The binder covers a mostly helical surface of a DUF2200 domain-containing protein from Agarivorans, where nonpolar side chains lie among lysines, glutamines and acidic residues.

Target sequence: MKSTQEQDDQIANMVFSKIYPLYLTKVEKKARTSNELNQVISWLTGYSEAVLQKHINGSATFEAFFADATINPNAKLITGKICGYKVEEIDNPITQQVRYLDKLVDELAKGHELKKILRSA

Starting minibinder, 89 residues: GISIQEALDIEEARNIFAKNPKGRALFFMMRLFLEDEDDDPKYYKKIVKQFRKIFKEEVDEDDLKEVDEFFDKLEEVVEEEIEEEKKSQ

All structures and changes in binding described here are computed predictions, not experimental observations. Each mutant is built on and compared with the template, the best design so far, and substitutions always refer to the binder. At the start, binder helix 3 runs from target E6 and Q10 past M14 toward C83 and D102, while helix 4 lies along target K18, L22 and T25.

Predicted binding after D39E/Q50S/E57R is far worse than that of the template. No reliable pose emerges, so only the old contacts offer clues. Binder loop residue D39 pairs with target K29, and in helix 4, Q50 hydrogen-bonds to target T25 while E57 pairs with target K18. Serine may fall short of its partner, and arginine would face a like charge.

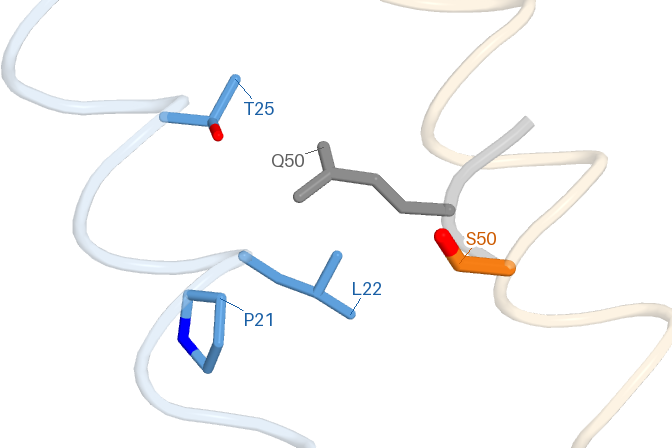
Q50S near target P21, L22 and T25, with the old side chain gray, the new one orange and target residues blue. In every panel, a dashed line is a polar contact in that particular model; the text follows the consensus of the predictions, so the two can differ.

The model suggests that P21S/L32K/K46Y leaves affinity much lower than before. Binder S21 loses proline's contacts with target E6 and Q10. Binder K32 leaves target I82 and C83 and forms a salt bridge with D102, close to the positive target R99. Although binder Y46 hydrogen-bonds to target T25, the pose shifts, perhaps because helix 3 loses packing at two places.

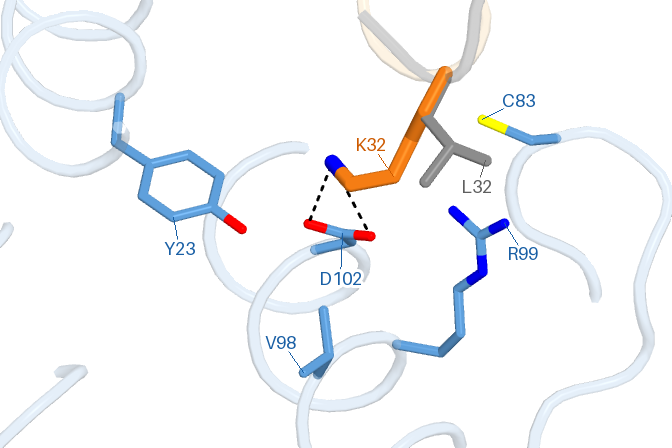
L32K with target Y23, C83, V98, R99 and D102, the old binder overlaid on the new pose.

Predicted affinity for the F28L/I54M/E57W mutant drops sharply, and the binder cannot be placed with confidence. In the template, binder F28 rests against target C83, Y85 and R99, and binder I54 against target K18 and L22. Reshaping both while removing an acidic partner of target K18 may disturb too much at once.

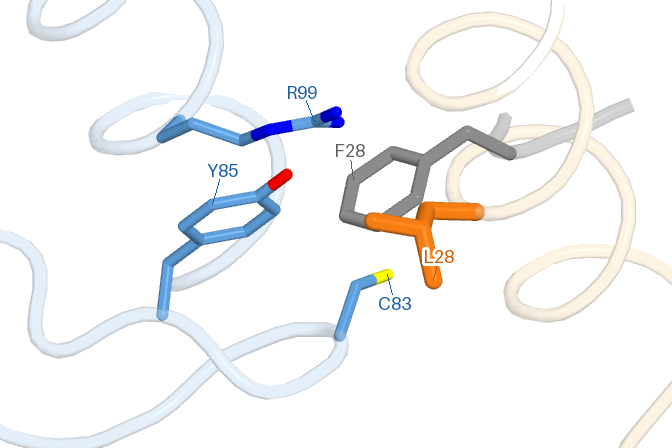
F28L beside target C83, Y85 and R99.

For R24K/L26F/F28I, all in helix 3, the computed binding outlook is negative. Binder K24 loses arginine's salt bridge to target E6, and I28 keeps target C83 but gives up Y85 and R99. Binder F26 meets target M14 just as leucine does, apparently adding little in return.

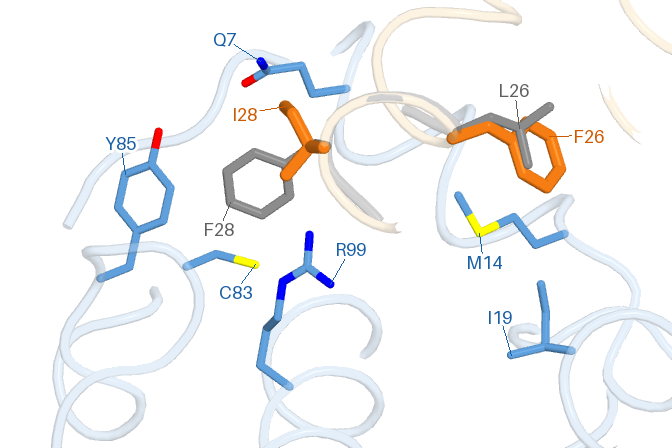
F28I and L26F among target Q7, M14, I19, C83, Y85 and R99.

Modelled binding after F33A/F51E/I54K is far weaker than the template's, with no dependable pose. All three original side chains touch target L22, and binder F33 also reaches target Y23 and K26. A methyl group and two charges probably make a poor cover for this hydrophobic patch.

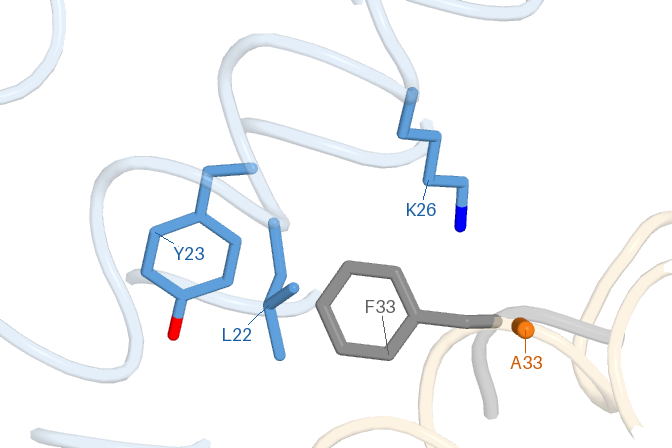
F33A facing target L22, Y23 and K26.

According to the model, F28L/F33M/E35Q greatly lowers affinity and leaves the binder's placement uncertain. Glutamine removes the like-charge pairing of binder E35 with target D106, but helix 3 also loses the rings that lie against target Y85 and Y23. The lost aromatic packing plausibly outweighs any electrostatic relief.

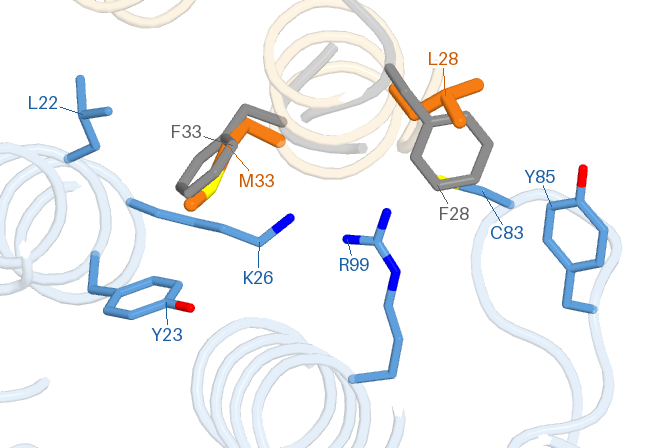
F33M and F28L with target L22, Y23, K26, C83, Y85 and R99.

Predicted affinity for the A25V/M29W/I47M mutant goes up. Where binder M29 touches only target M14, tryptophan also reaches I19, F62 and V98 and hydrogen-bonds to D102. Its broad ring and NH group suit a nonpolar site bordered by an acid. Binder V25 trades target Q10 for I11, and binder M47 adds target L22 and K26 to its contact with T25. Tryptophan looks the likeliest contributor, though it is not tested alone. All three substitutions enter the template.

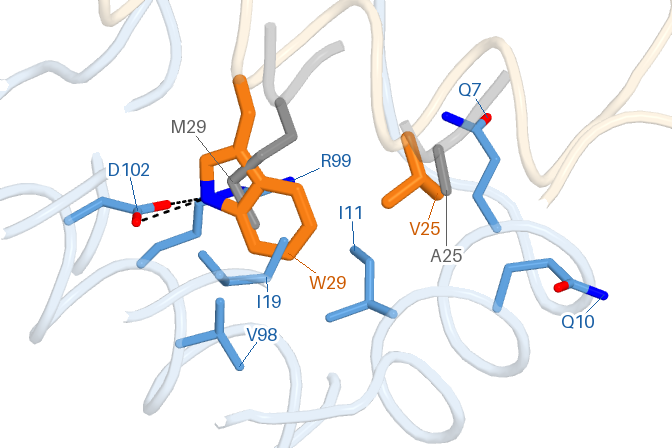
M29W and A25V among target Q7, Q10, I11, I19, V98, R99 and D102.

With V25W/R31L/I54F, the predicted outlook for binding is strongly negative. Binder W25 spreads over target Q7, I11, M14 and R99, and binder F54 moves from target L22 to M14 and I19. Position 31 stays out of steady contact. Meanwhile binder L26, F28 and W29 lose target M14, C83 and F62, respectively, suggesting that the added rings crowd their neighbors.

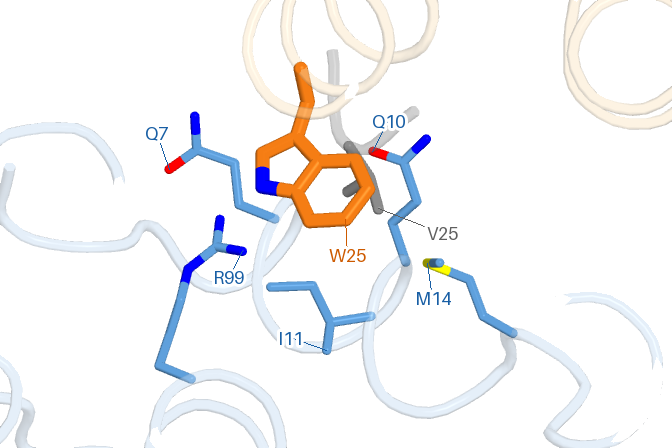
V25W beside target Q7, Q10, I11, M14 and R99.

Expected binding after F28D/D40P/I82V is on par with that of the template, which is kept. Binder D28 only grazes target C83 and loses Y85 and R99, while binder positions 40, in a loop, and 82, in helix 5, have no lasting contact before or after. The ring at 28 thus seems dispensable here, possibly because W29 now secures helix 3.

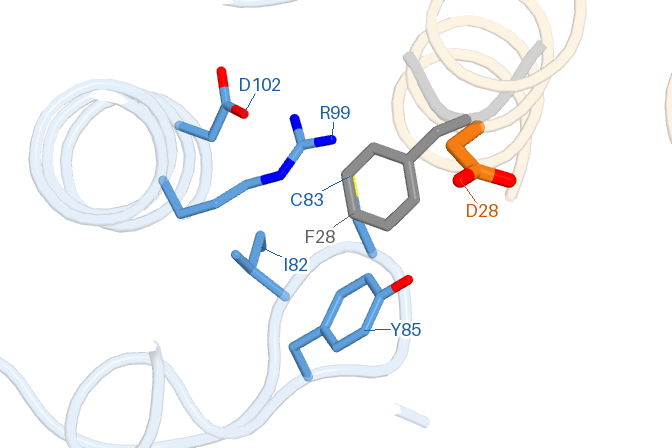
F28D near target I82, C83, Y85, R99 and D102.

The model indicates that L26H/K46R/F51M leaves affinity far lower. The more polar binder H26 loses target M14 and only brushes Q10, whereas binder R46 and M51 retain target T25 and L22. Salt bridges from binder D39 to target K29 and from binder E58 to target K18 disappear. New ones, from binder D36 and D38 to target lysines, apparently do not compensate.

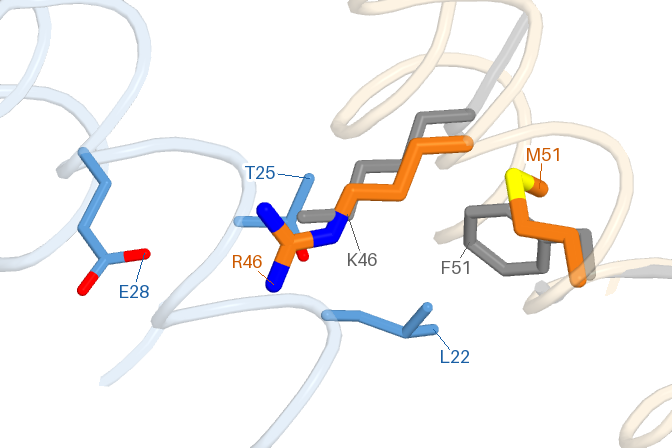
K46R and F51M with target L22, T25 and E28.

Computed affinity for the F33H/E35W/Q50M mutant goes down. Binder H33 leaves target L22 and Y23 for the region around I82 and D106, hydrogen-bonding to target K26 and the backbone of D102. Binder W35 finds no steady partner, M50 loses the hydrogen bond to target T25, and binder D39 parts from target K29. Histidine's new contacts may simply reflect a less favorable arrangement.

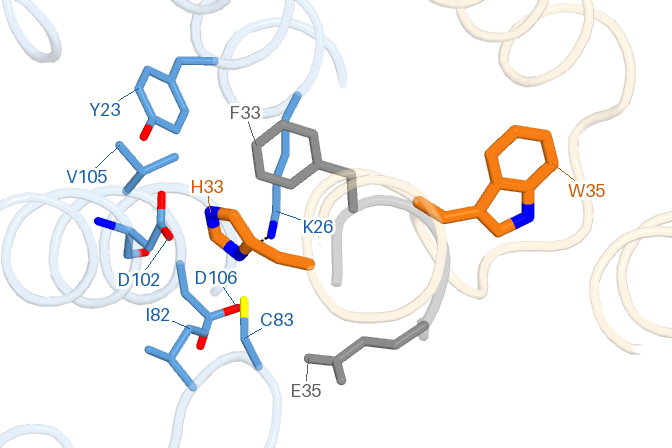
F33H and E35W with target Y23, K26, I82, C83, D102, V105 and D106.

For L26I/L32K/K46R, the modelled binding outlook is very unfavorable. Binder I26 still touches target M14, and R46 still touches target T25. Binder K32 keeps target I82 and C83, exchanging contact with D102 for a salt bridge to D106. These contacts do not explain so large a loss.

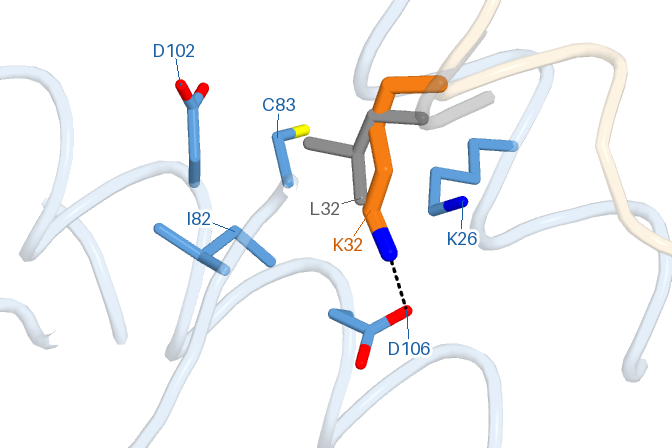
L32K beside target K26, I82, C83, D102 and D106.

Predicted binding after F27Y/L32D/D63Y is better than that of the template. Binder D32 keeps leucine's contacts with target I82 and C83 and gains a salt bridge to target K26, despite the nearby negative D106. Binder E35 now pairs with target K110 and binder E58 touches target M14, while F28 loosens from target C83. Neither binder position 27 nor 63 holds a target contact before or after, so aspartate is the most plausible cause, though indirect effects remain possible. This mutant becomes the template.

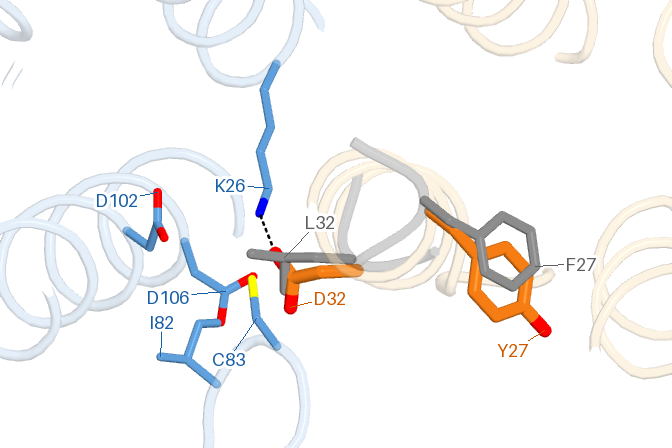
L32D and F27Y with target K26, I82, C83, D102 and D106.

The model suggests that R24K/I54L/V78A lowers affinity. Binder K24 only skims target Q7, against which arginine rests, and binder L54 moves from target L22 to K18. Position 78 in helix 5 has no steady target contact, so any effect of alanine there probably acts through the binder's own fold.

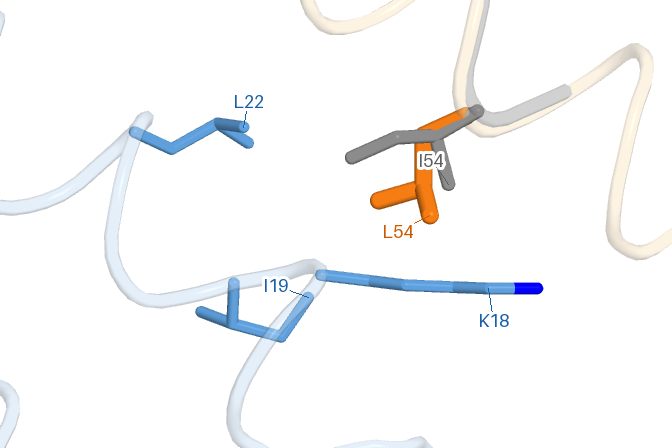
I54L near target K18, I19 and L22.

Predicted affinity for the F28D/I54L/V67I mutant stays about the same, and the template is unchanged. Binder D28 replaces phenylalanine's faint contacts with a hydrogen bond to target Y85, while binder Q50 loses one to the backbone of target P21. Binder L54 again trades target L22 for K18, and position 67 remains off the interface. I54L can evidently be tolerated, which casts suspicion on R24K or V78A in the previous mutant.

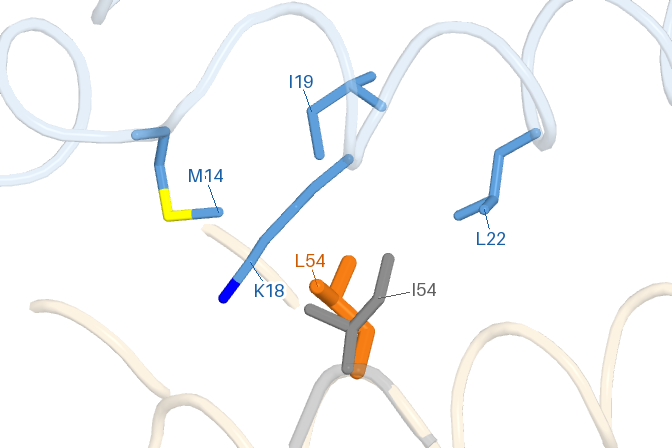
I54L with target M14, K18, I19 and L22.

With P21G/V25P/E35P, the computed outlook for binding is strongly negative. Binder G21 forms a backbone hydrogen bond to target Q10 and binder P25 retains target I11, but the salt bridges from binder positions 35 and 32 to target K110 and K26 vanish. Proline lacks the backbone NH that a helix uses and glycine is flexible, so helix 3 is probably destabilized.

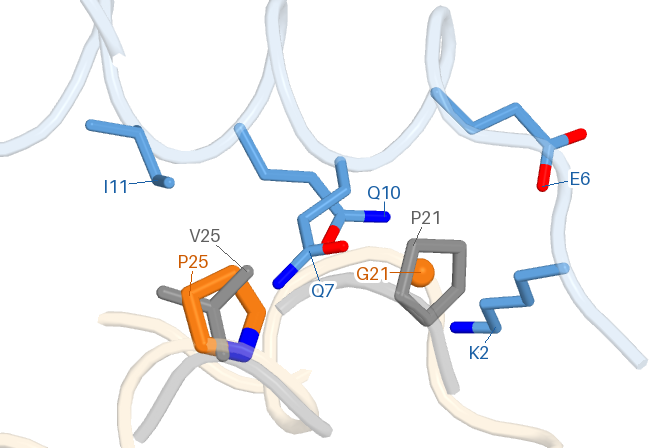
V25P and P21G near target K2, E6, Q7, Q10 and I11.

Modelled binding after W29L/E57D/E58F is far worse than the template's. Binder L29 makes only glancing contacts, losing target I19, F62 and V98 and the hydrogen bond to D102. Binder D57 preserves its salt bridge to target K18, while F58 keeps target M14 but cannot pair with the lysine. The result fits an anchoring role for tryptophan, although the lost charge may also matter.

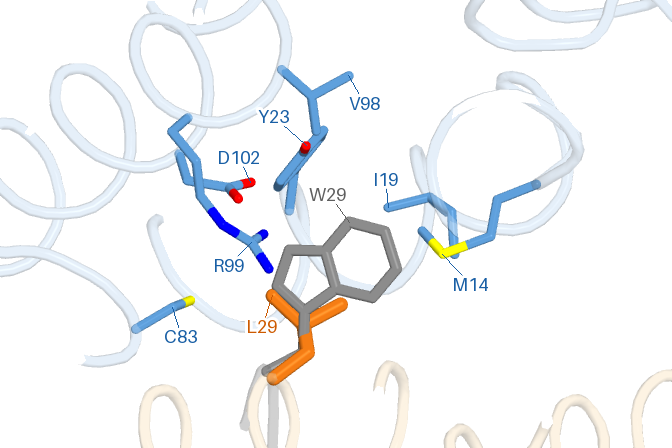
W29L among target M14, I19, Y23, C83, V98, R99 and D102.

The best design carries A25V/F27Y/M29W/L32D/I47M/D63Y. It is predicted to bind far better than the starting design, with a confidently modelled interface.

Final sequence: GISIQEALDIEEARNIFAKNPKGRVLYFWMRDFLEDEDDDPKYYKKMVKQFRKIFKEEVDEDYLKEVDEFFDKLEEVVEEEIEEEKKSQ

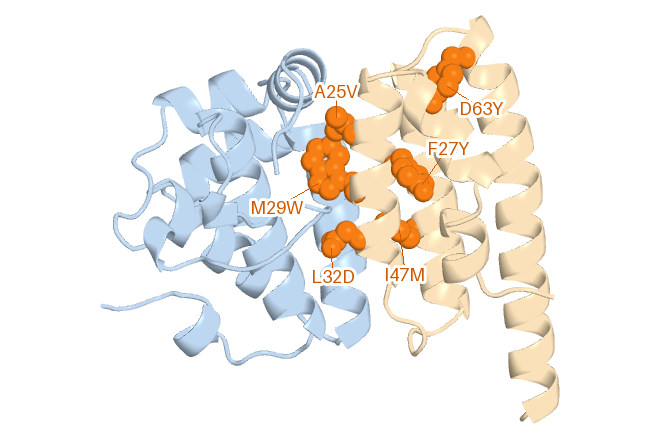
The final complex, with the target pale blue, the binder pale orange and side chains that differ from the start as orange spheres.

The predictions favor a binder built around two hydrophobic sites, though individual roles are inferred from grouped substitutions. At the first, binder W29 reaches target M14, I19, F62 and V98 and hydrogen-bonds to D102, supported by the modestly sized binder V25 and L26. At the second, binder F33, M47, F51 and I54 gather aromatic and aliphatic side chains around target L22.

Around these sites, the predictions favor acids facing lysines: binder D32 for target K26, E35 for target K110, D39 for target K29, and E57 and E58 for target K18. They also support keeping binder R24, and binder Q50 for its hydrogen bond to target T25, while position 28 tolerates aspartate in designs with W29. They argue against lysine at binder position 32, added bulk at 25 and 54 together, small or polar replacements at the hydrophobic sites, and new prolines within helix 3.